Side-chain swaps in a minibinder against a TrmH family RNA methyltransferase

The target is a TrmH family RNA methyltransferase from a Planctomycetaceae bacterium.

Target sequence: MSEFVHQRHKQVTSLREPRELIIACPEMQSHINVSRMVRAAACCGVTRFIACGNVKIDSKISRGGEQQMSFEVRRSLRPVLQKLQRAGYPLIGLEQTTNSQNIHQFRFPAKCVLIIGHERKGIIDDVLEILDQTIEIPVWGEPFSYNAATAASMALYEYCRQFPN

Starting binder sequence: DFDPLADAKQMLRELAELAREKGGDGGELRETYRKVRALAEKIKQAQEAGAPALEIDDYFYEADELFYKVMAAQ

Backbone model:
């Protein structure tokens, strides 16, 4: 018998408390990217996902992750972010800026909003100006940037690494 | 760029169109329309008075919350 046997439908890793982690994105160009982010967020135990604009979730990609969270569709991102900030959620943008911190050096607050940028535009200026911090994932090669959904998944995993229980 | 008054007016157009389409079944949409219209007027008056952006964003958040909820119920 092989040392490695498939373990289908293994129970999820338990958390002591529900995460106070919210992921938010603008109107994305690609429904595939939103669907990928929804799956990653659900697997990471995110409790609330805020998307904007005309959102279509491909359930074959998301695997029902949007049903495992509070999934919201808003017309505009900035007003909901300001409301969350005043409710005590630090706003953390995933964006290369002049003041961004390397994600490996950044300690996430347990309670926060992770803001993802548009595939081409990044985080737009009127959102960028209200952020508490920006973080960047080191890039060691061309083409100098990660796909937006890939970067979101990496940042979500780093949060989970810092808060494993 | 985010334009709260223009976006609120667009919500009103969408609500009115869908309420007309639904006819007698559009009561929740017409109720939401009235509430969003009142909030759009508050946005307009706040902009004219030079109110802080945060106040305007709060009126818009409330309108967007109402819009999101009624549209999800359709």
């Amino acid at each position: 018998m092989s040392e490695f046997v498939h373990q289908r439908h293994k129970q999820v890793t338990s958390l002591r408390e529900p995460r106070e982690l919210i992921i938010a994105c603008p109107e994305m160009q690609s429904h595939i990217n939103v669907s990928r982010m929804v799956r990653a967020a659900a697997c990471c135990g995110v409790t609330r996902f805020i998307a904007c604009g005309n959102v279509k979730i491909d359930s074959k990609i998301s695997r029902g992750g949007e049903q495992q969270m509070s999934f919201e569709v808003r017309r505009s991102l900035r007003p909901v972010l300001q409301k969350l900030q005043r409710a005590g959620y630090p706003l953390i943008g995933l964006e290369q800026t002049t003041n961004s911190q390397n994600i490996h050096q950044f300690r996430f607050p347990a309670k926060c909003v992770l803001i993802i940028g548009h595939e081409r535009k990044g985080i737009i200026d009127d959102v960028l100006e209200i952020l508490d911090q920006t973080i960047e994932i080191p890039v060691w090669g061309e083409p100098f940037s990660y796909n937006a959904a890939t970067a979101a998944s990496m940042a979500l995993y780093e949060y989970c690494r810092q808060f494993p229980n | 760029d985010f334009d709260p008054l223009a976006d609120a007016k667009q919500m009103l157009r969408e609500l009115a169109e869908l309420a007309r389409e639904k006819g007698g079944d559009g009561g929740e949409l017409r109720e939401t329309y009235r509430k969003v219209r009142a909030l759009a007027e508050k946005i307009k008056q706040a902009q004219e008075a030079g109110a802080p952006a945060l106040e305007i964003d709060d009126y818009f958040y409330e309108a967007d919350e109402l819009f999101y909820k009624v549209m999800a119920a359709q």

All structures here are computed, and every effect on binding is a prediction from the modelled interface rather than an experimental result.

The first mutant carries Y68Q, in helix 3 of the binder, and ranks far better than the starting design. Tyr68 lies against target Glu72 and Val73 and hydrogen bonds to the backbone of Phe71. Gln68 gives up that bond and rests on Val73 and Arg74, while binder Tyr61 gains contact with target Arg74 and binder Phe67 with target Arg75. The slimmer side chain may let the helix settle closer to these arginines. This mutant becomes the reference, the best design so far, on which further swaps are made.

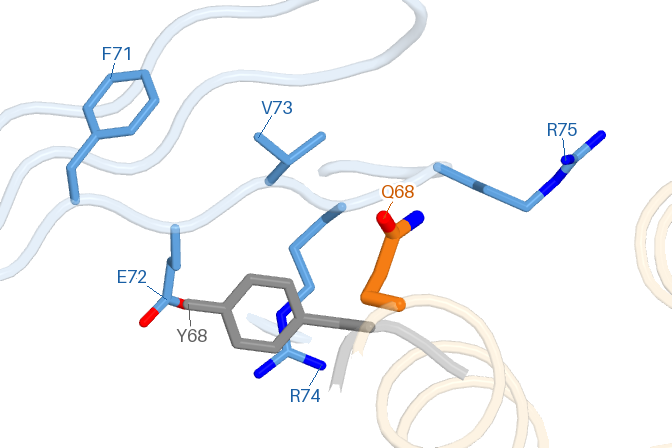
Y68Q beside target Phe71 to Arg75, with the old side chain in gray, the new one in orange and target residues in blue. Here and below, any dashes link polar atoms that lie close in one sampled model; the description keeps to bonds found in a majority of the models.

Combining Y61D and F67E in helix 3 gives a mutant that ranks far worse, with no reliably modelled complex. In the reference, Tyr61 hydrogen bonds to target Arg74 and also covers Pro79, Val80 and Lys83, and Phe67 leans on Arg75. Acids might seem to suit so basic a surface, but they probably cannot replace the broad contact of the rings. The cost cannot be divided between the swaps.

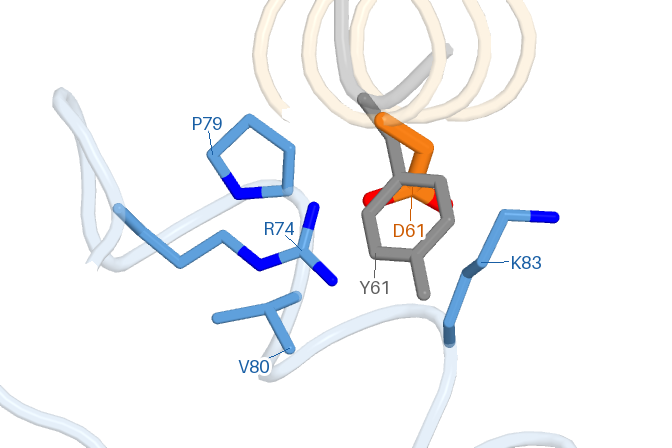
Y61D laid onto the earlier design's pose, with target Arg74, Pro79, Val80 and Lys83.

L54T, also in helix 3, ranks better and is carried forward. Leu54 presses against target Gln82 and Arg86, whereas Thr54 only grazes them. No new contact accounts for the gain, though a small polar residue may suit these polar neighbours better than a bulky hydrophobic one.

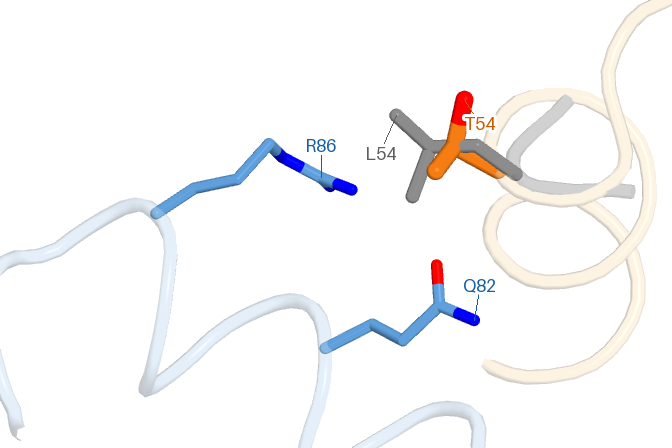
L54T with target Gln82 and Arg86.

The mutant with F2L and D58A ranks far worse, and its position on the target is uncertain. Phe2, in the binder's N-terminal loop, fits against target Ser76, Arg78, Pro79 and Asp126, with a backbone hydrogen bond to Asp126. Asp58, in helix 3, forms a salt bridge with target Arg86. Losing the ring, the charge or both could be responsible.

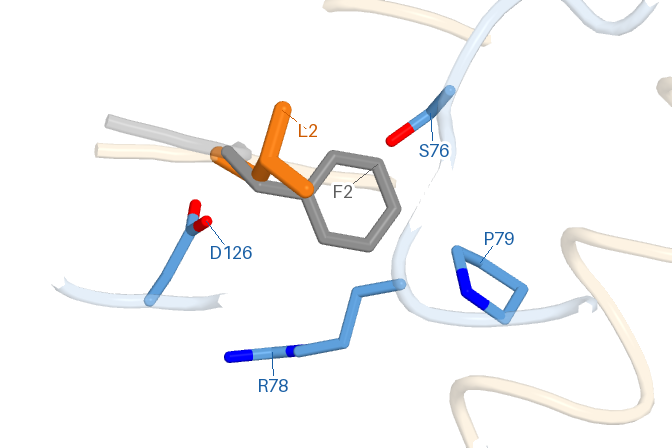
F2L laid onto the earlier design's pose, with target Ser76, Arg78, Pro79 and Asp126.

With F67N alone, the binder ranks far worse. Phe67 only brushes target Arg75 in the current reference, as does Asn67, and binder Gln68 even gains a hydrogen bond to the backbone of target Val73. The contacts do not explain the drop, although asparagine's low helix propensity could contribute.

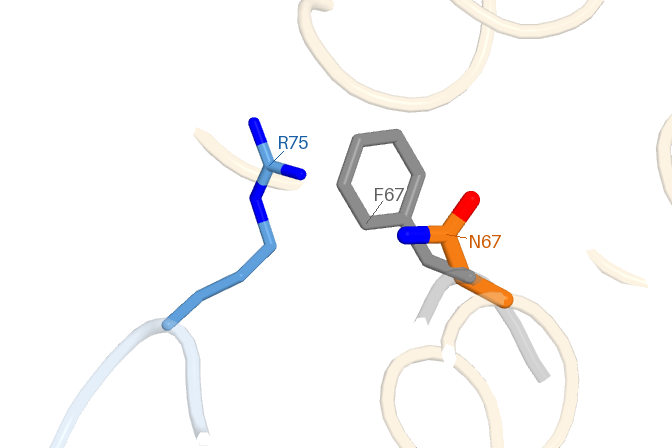
F67N with target Arg75.

Y61E ranks worse than the reference. Glu61 still reaches target Pro79 and Val80 and forms a salt bridge with Arg74, but it loses Lys83, which pairs with binder Glu65 instead. Farther away, binder Phe2 loses its contact with target Arg78 and its backbone bond to Asp126. The added charge pairs apparently do not make up for the ring and the disturbed loop.

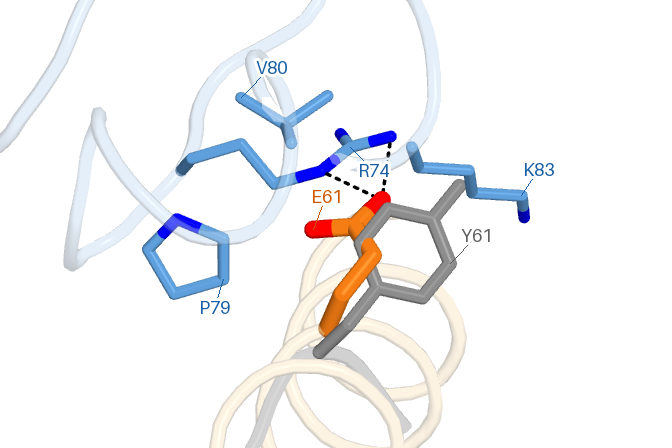
Y61E with target Arg74, Pro79, Val80 and Lys83.

Made together, F2M and E14L rank far worse and leave no dependable model of the complex. Methionine replaces the ring beside target Ser76, Arg78 and Pro79 with a flexible chain. Leucine removes the acid in binder helix 1 that forms a salt bridge with target Arg75. This mutant cannot show which loss matters more.

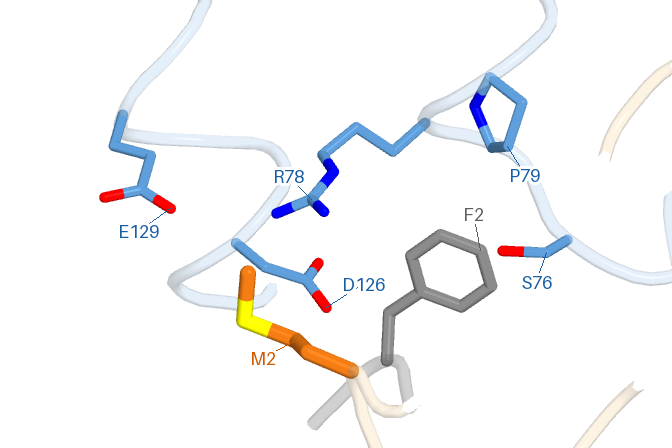
F2M laid onto the earlier design's pose, with target Ser76, Arg78, Pro79, Asp126 and Glu129.

The single swap Y61I ranks far worse, and the binder cannot be placed with confidence. Isoleucine is hydrophobic, but it is shorter than tyrosine and branches next to the backbone. It probably cannot span target Arg74, Pro79, Val80 and Lys83, which suggests that hydrophobicity alone is not enough here.

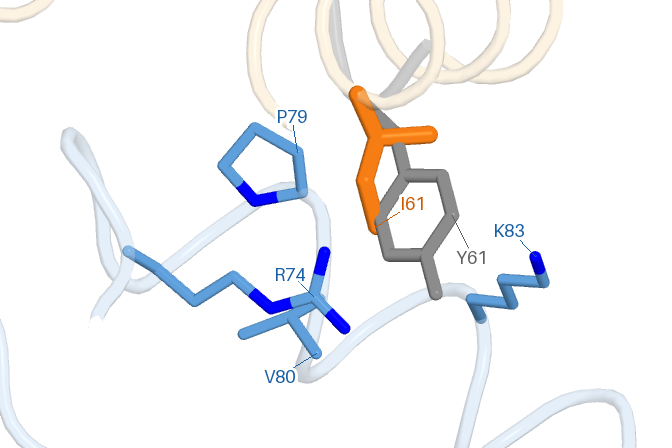
Y61I with target Arg74, Pro79, Val80 and Lys83.

Q68V yields a mutant that ranks far worse. Gln68 rests on Val73 in a target strand, and the shorter Val68 hardly reaches it. Lost reach is a plausible cause, and valine is also less at home in a helix than glutamine.

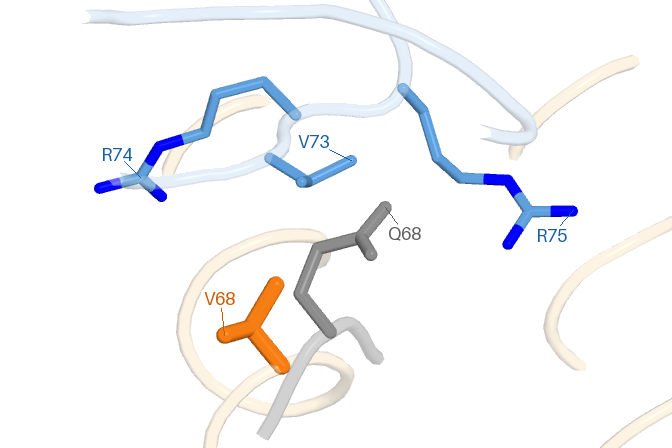
Q68V with target Val73, Arg74 and Arg75.

Pairing F2Y with D64T ranks far worse, with no trustworthy placement of the binder. Tyrosine keeps the ring at position 2 and adds a hydroxyl. Asp64, in helix 3, sits against target Arg74 and Arg75 and hydrogen bonds to the Arg75 backbone. A neutral, branched threonine is probably a poor substitute there, but neither swap is tested alone.

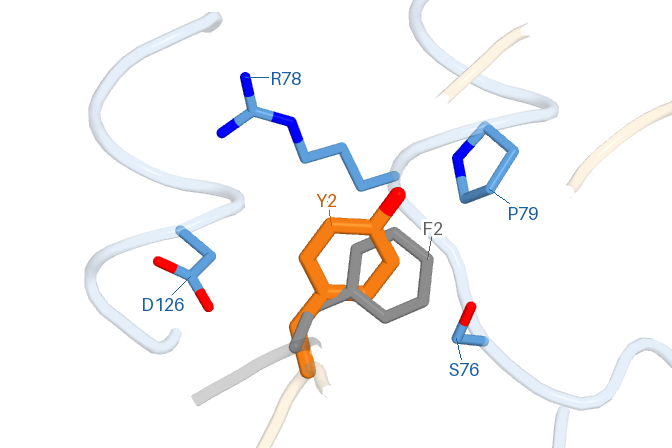
F2Y with target Ser76, Arg78, Pro79 and Asp126.

The mutant carrying F2W and F67Y ranks better and becomes the reference. Trp2 keeps the contacts with target Ser76, Arg78 and Pro79 and the backbone bond to Asp126, though it no longer otherwise rests on that aspartate. Tyr67 lies against target Arg75 and hydrogen bonds to it, where Phe67 made only slight contact. Binder Asp7 also gains a salt bridge with Arg75, while binder Asp1 comes near the like-charged target Asp125. A fuller enclosure of Arg75 may explain the gain, but the credit belongs to the pair.

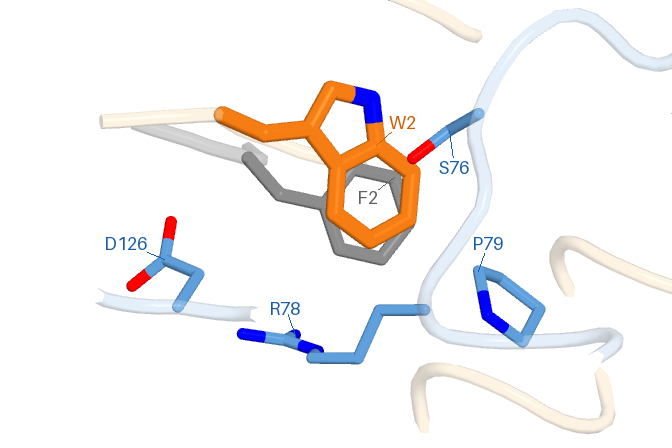
F2W with target Ser76, Arg78, Pro79 and Asp126.

Y61F ranks about level with the reference, so tyrosine stays. Phe61 loses the hydrogen bond to target Arg74 but still covers Arg74, Pro79, Val80 and Lys83. The ring therefore appears to matter much more than the hydroxyl.

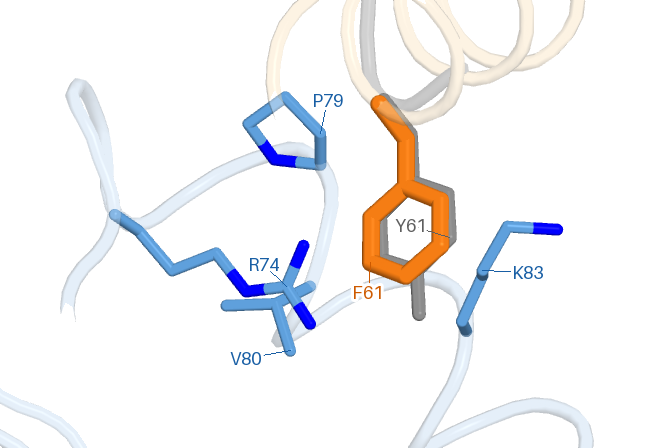
Y61F with target Arg74, Pro79, Val80 and Lys83.

At the same position, Y61N ranks far worse. Asn61 contacts only target Pro79, and binder Asp58 loses a salt bridge with target Lys83. This fits a need for a large, flat side chain, with the longer glutamate preserving more of the tyrosine's contacts than asparagine can.

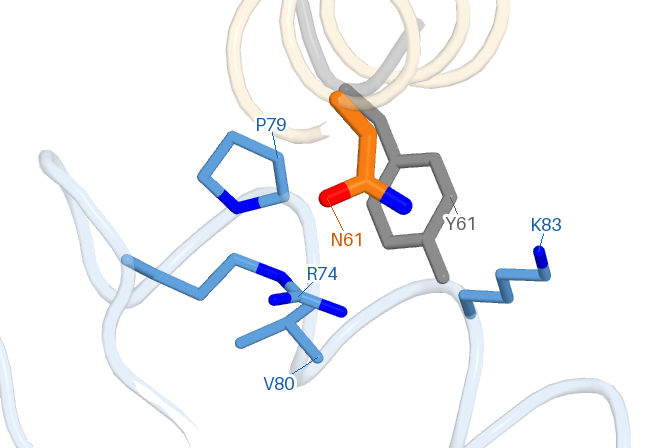
Y61N with target Arg74, Pro79, Val80 and Lys83.

M11L, in helix 1, ranks far worse and gives no convincing bound arrangement. Met11 lies against target Arg75. Leucine is similarly hydrophobic, so the loss may reflect a need for methionine's longer, unbranched and more adaptable chain.

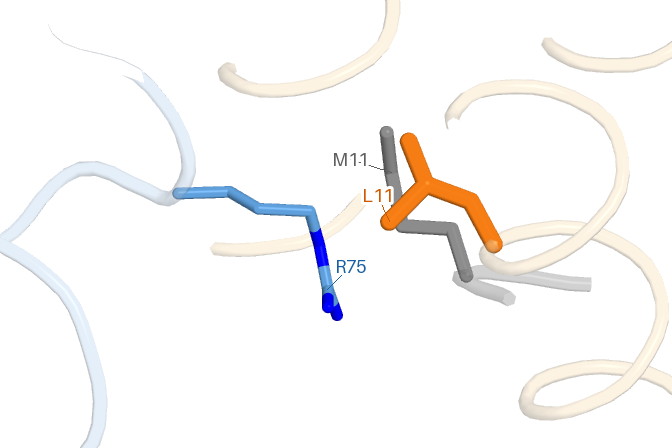
M11L with target Arg75.

On its own, E14L ranks far worse, and the modelled complex is unreliable. Leucine cannot form the salt bridge that Glu14 makes with target Arg75 and offers no polar partner in its place. This swap may also have been enough to sink the earlier mutant with F2M, so the effect of Met2 remains unknown.

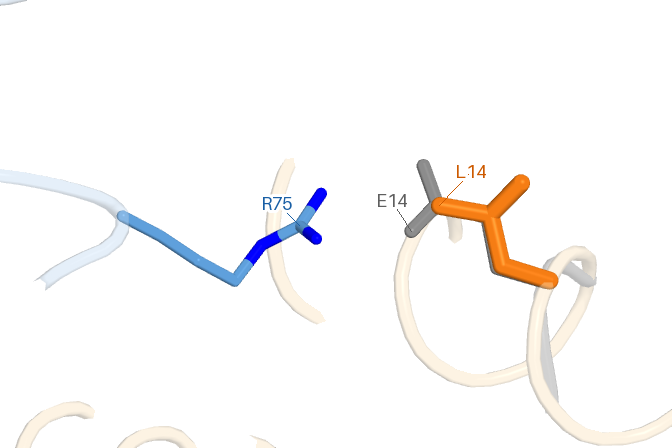
E14L laid onto the earlier design's pose, with target Arg75.

The Q68R mutant ranks far worse. Arg68 hydrogen bonds to the backbone of target Val73, but it also puts a positive charge against Arg74. Binder Asp64 loses contact with Arg74 and binder Phe60 with target Pro79, although Asp7 gains contact with Arg75. Repulsion that shifts helix 3 is a likely explanation.

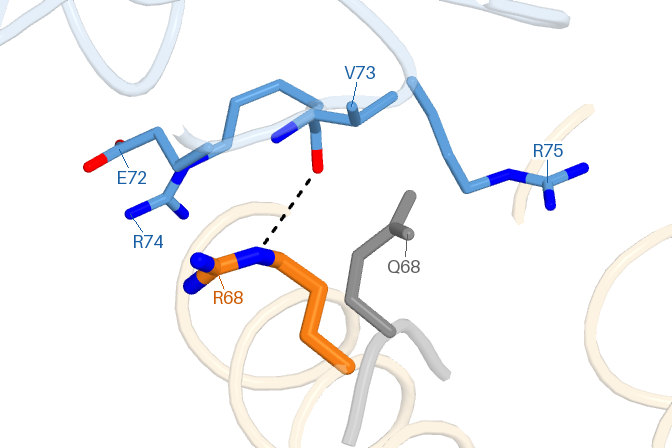
Q68R with target Glu72, Val73, Arg74 and Arg75.

D1S, at the binder's N-terminus, ranks better and is kept. Asp1 sits close to target Asp125 and Asp126, which share its negative charge. Neutral Ser1 only skims Asp126, so the gain probably comes from relieving repulsion.

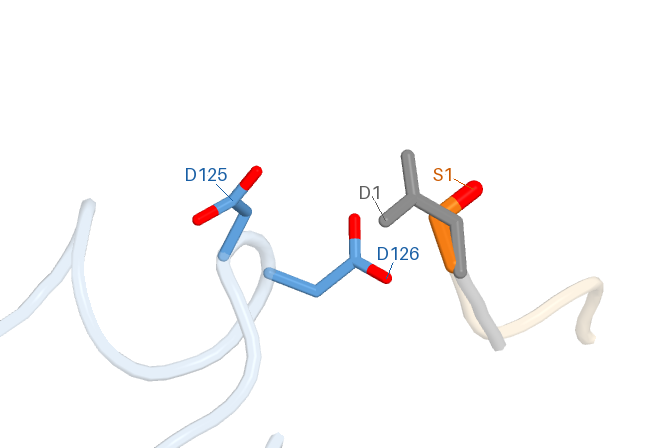
D1S with target Asp125 and Asp126.

With E14Q, the binder ranks about the same, and the reference retains Glu14. Gln14 replaces the salt bridge to target Arg75 with a hydrogen bond. Taken with the leucine result, this suggests that the position needs a polar partner for the arginine, but not necessarily a charged one.

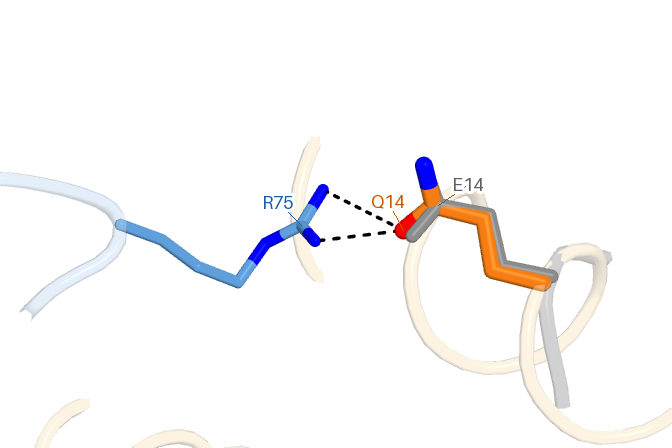
E14Q with target Arg75.

The best design overall carries D1S, F2W, L54T, F67Y and Y68Q. It ranks far better than the starting design, and its interface is predicted with confidence.

Final binder sequence: SWDPLADAKQMLRELAELAREKGGDGGELRETYRKVRALAEKIKQAQEAGAPATEIDDYFYEADELYQKVMAAQ

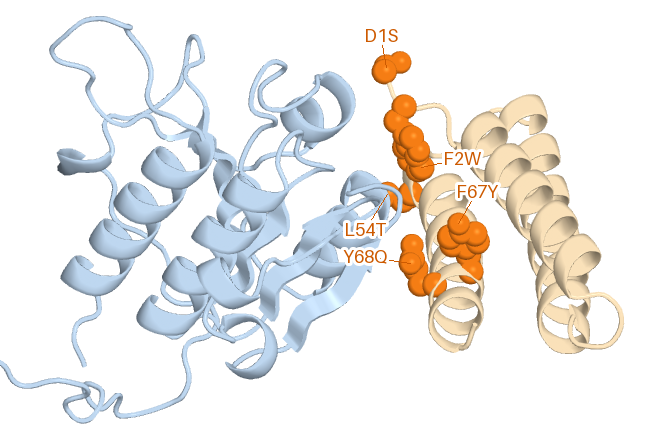
The whole final complex, with the target in pale blue, the binder in pale orange and side chains that differ from the start as orange spheres.

The predictions favor a binder that surrounds target Arg75 and covers the neighbouring surface from Arg74 to Lys83. Around Arg75, they favor methionine at binder position 11, glutamate or glutamine at 14 and an aromatic residue at 67, supported by Asp7, Phe60 and Asp64. Position 61 needs an aromatic ring, tyrosine or phenylalanine, across target Arg74, Pro79, Val80 and Lys83. At position 68, glutamine beside target Val73 outranks tyrosine, valine and arginine. Tryptophan at position 2 fits against target Ser76, Arg78 and Pro79, although its benefit is seen only together with Tyr67.

Binder Asp57, Asp58 and Glu65 supply salt bridges to target Arg78, Lys83, Arg86 and Arg74, but none is tested alone. At the edges of the interface, the predictions favor small, neutral polar residues, serine at position 1 and threonine at 54. They disfavor negative charge near target Asp125 and Asp126, positive charge beside Arg74, leucine at binder position 11 or 14, and trading the ring at 61 or 67 for a smaller side chain, even an acid that complements the target's charge.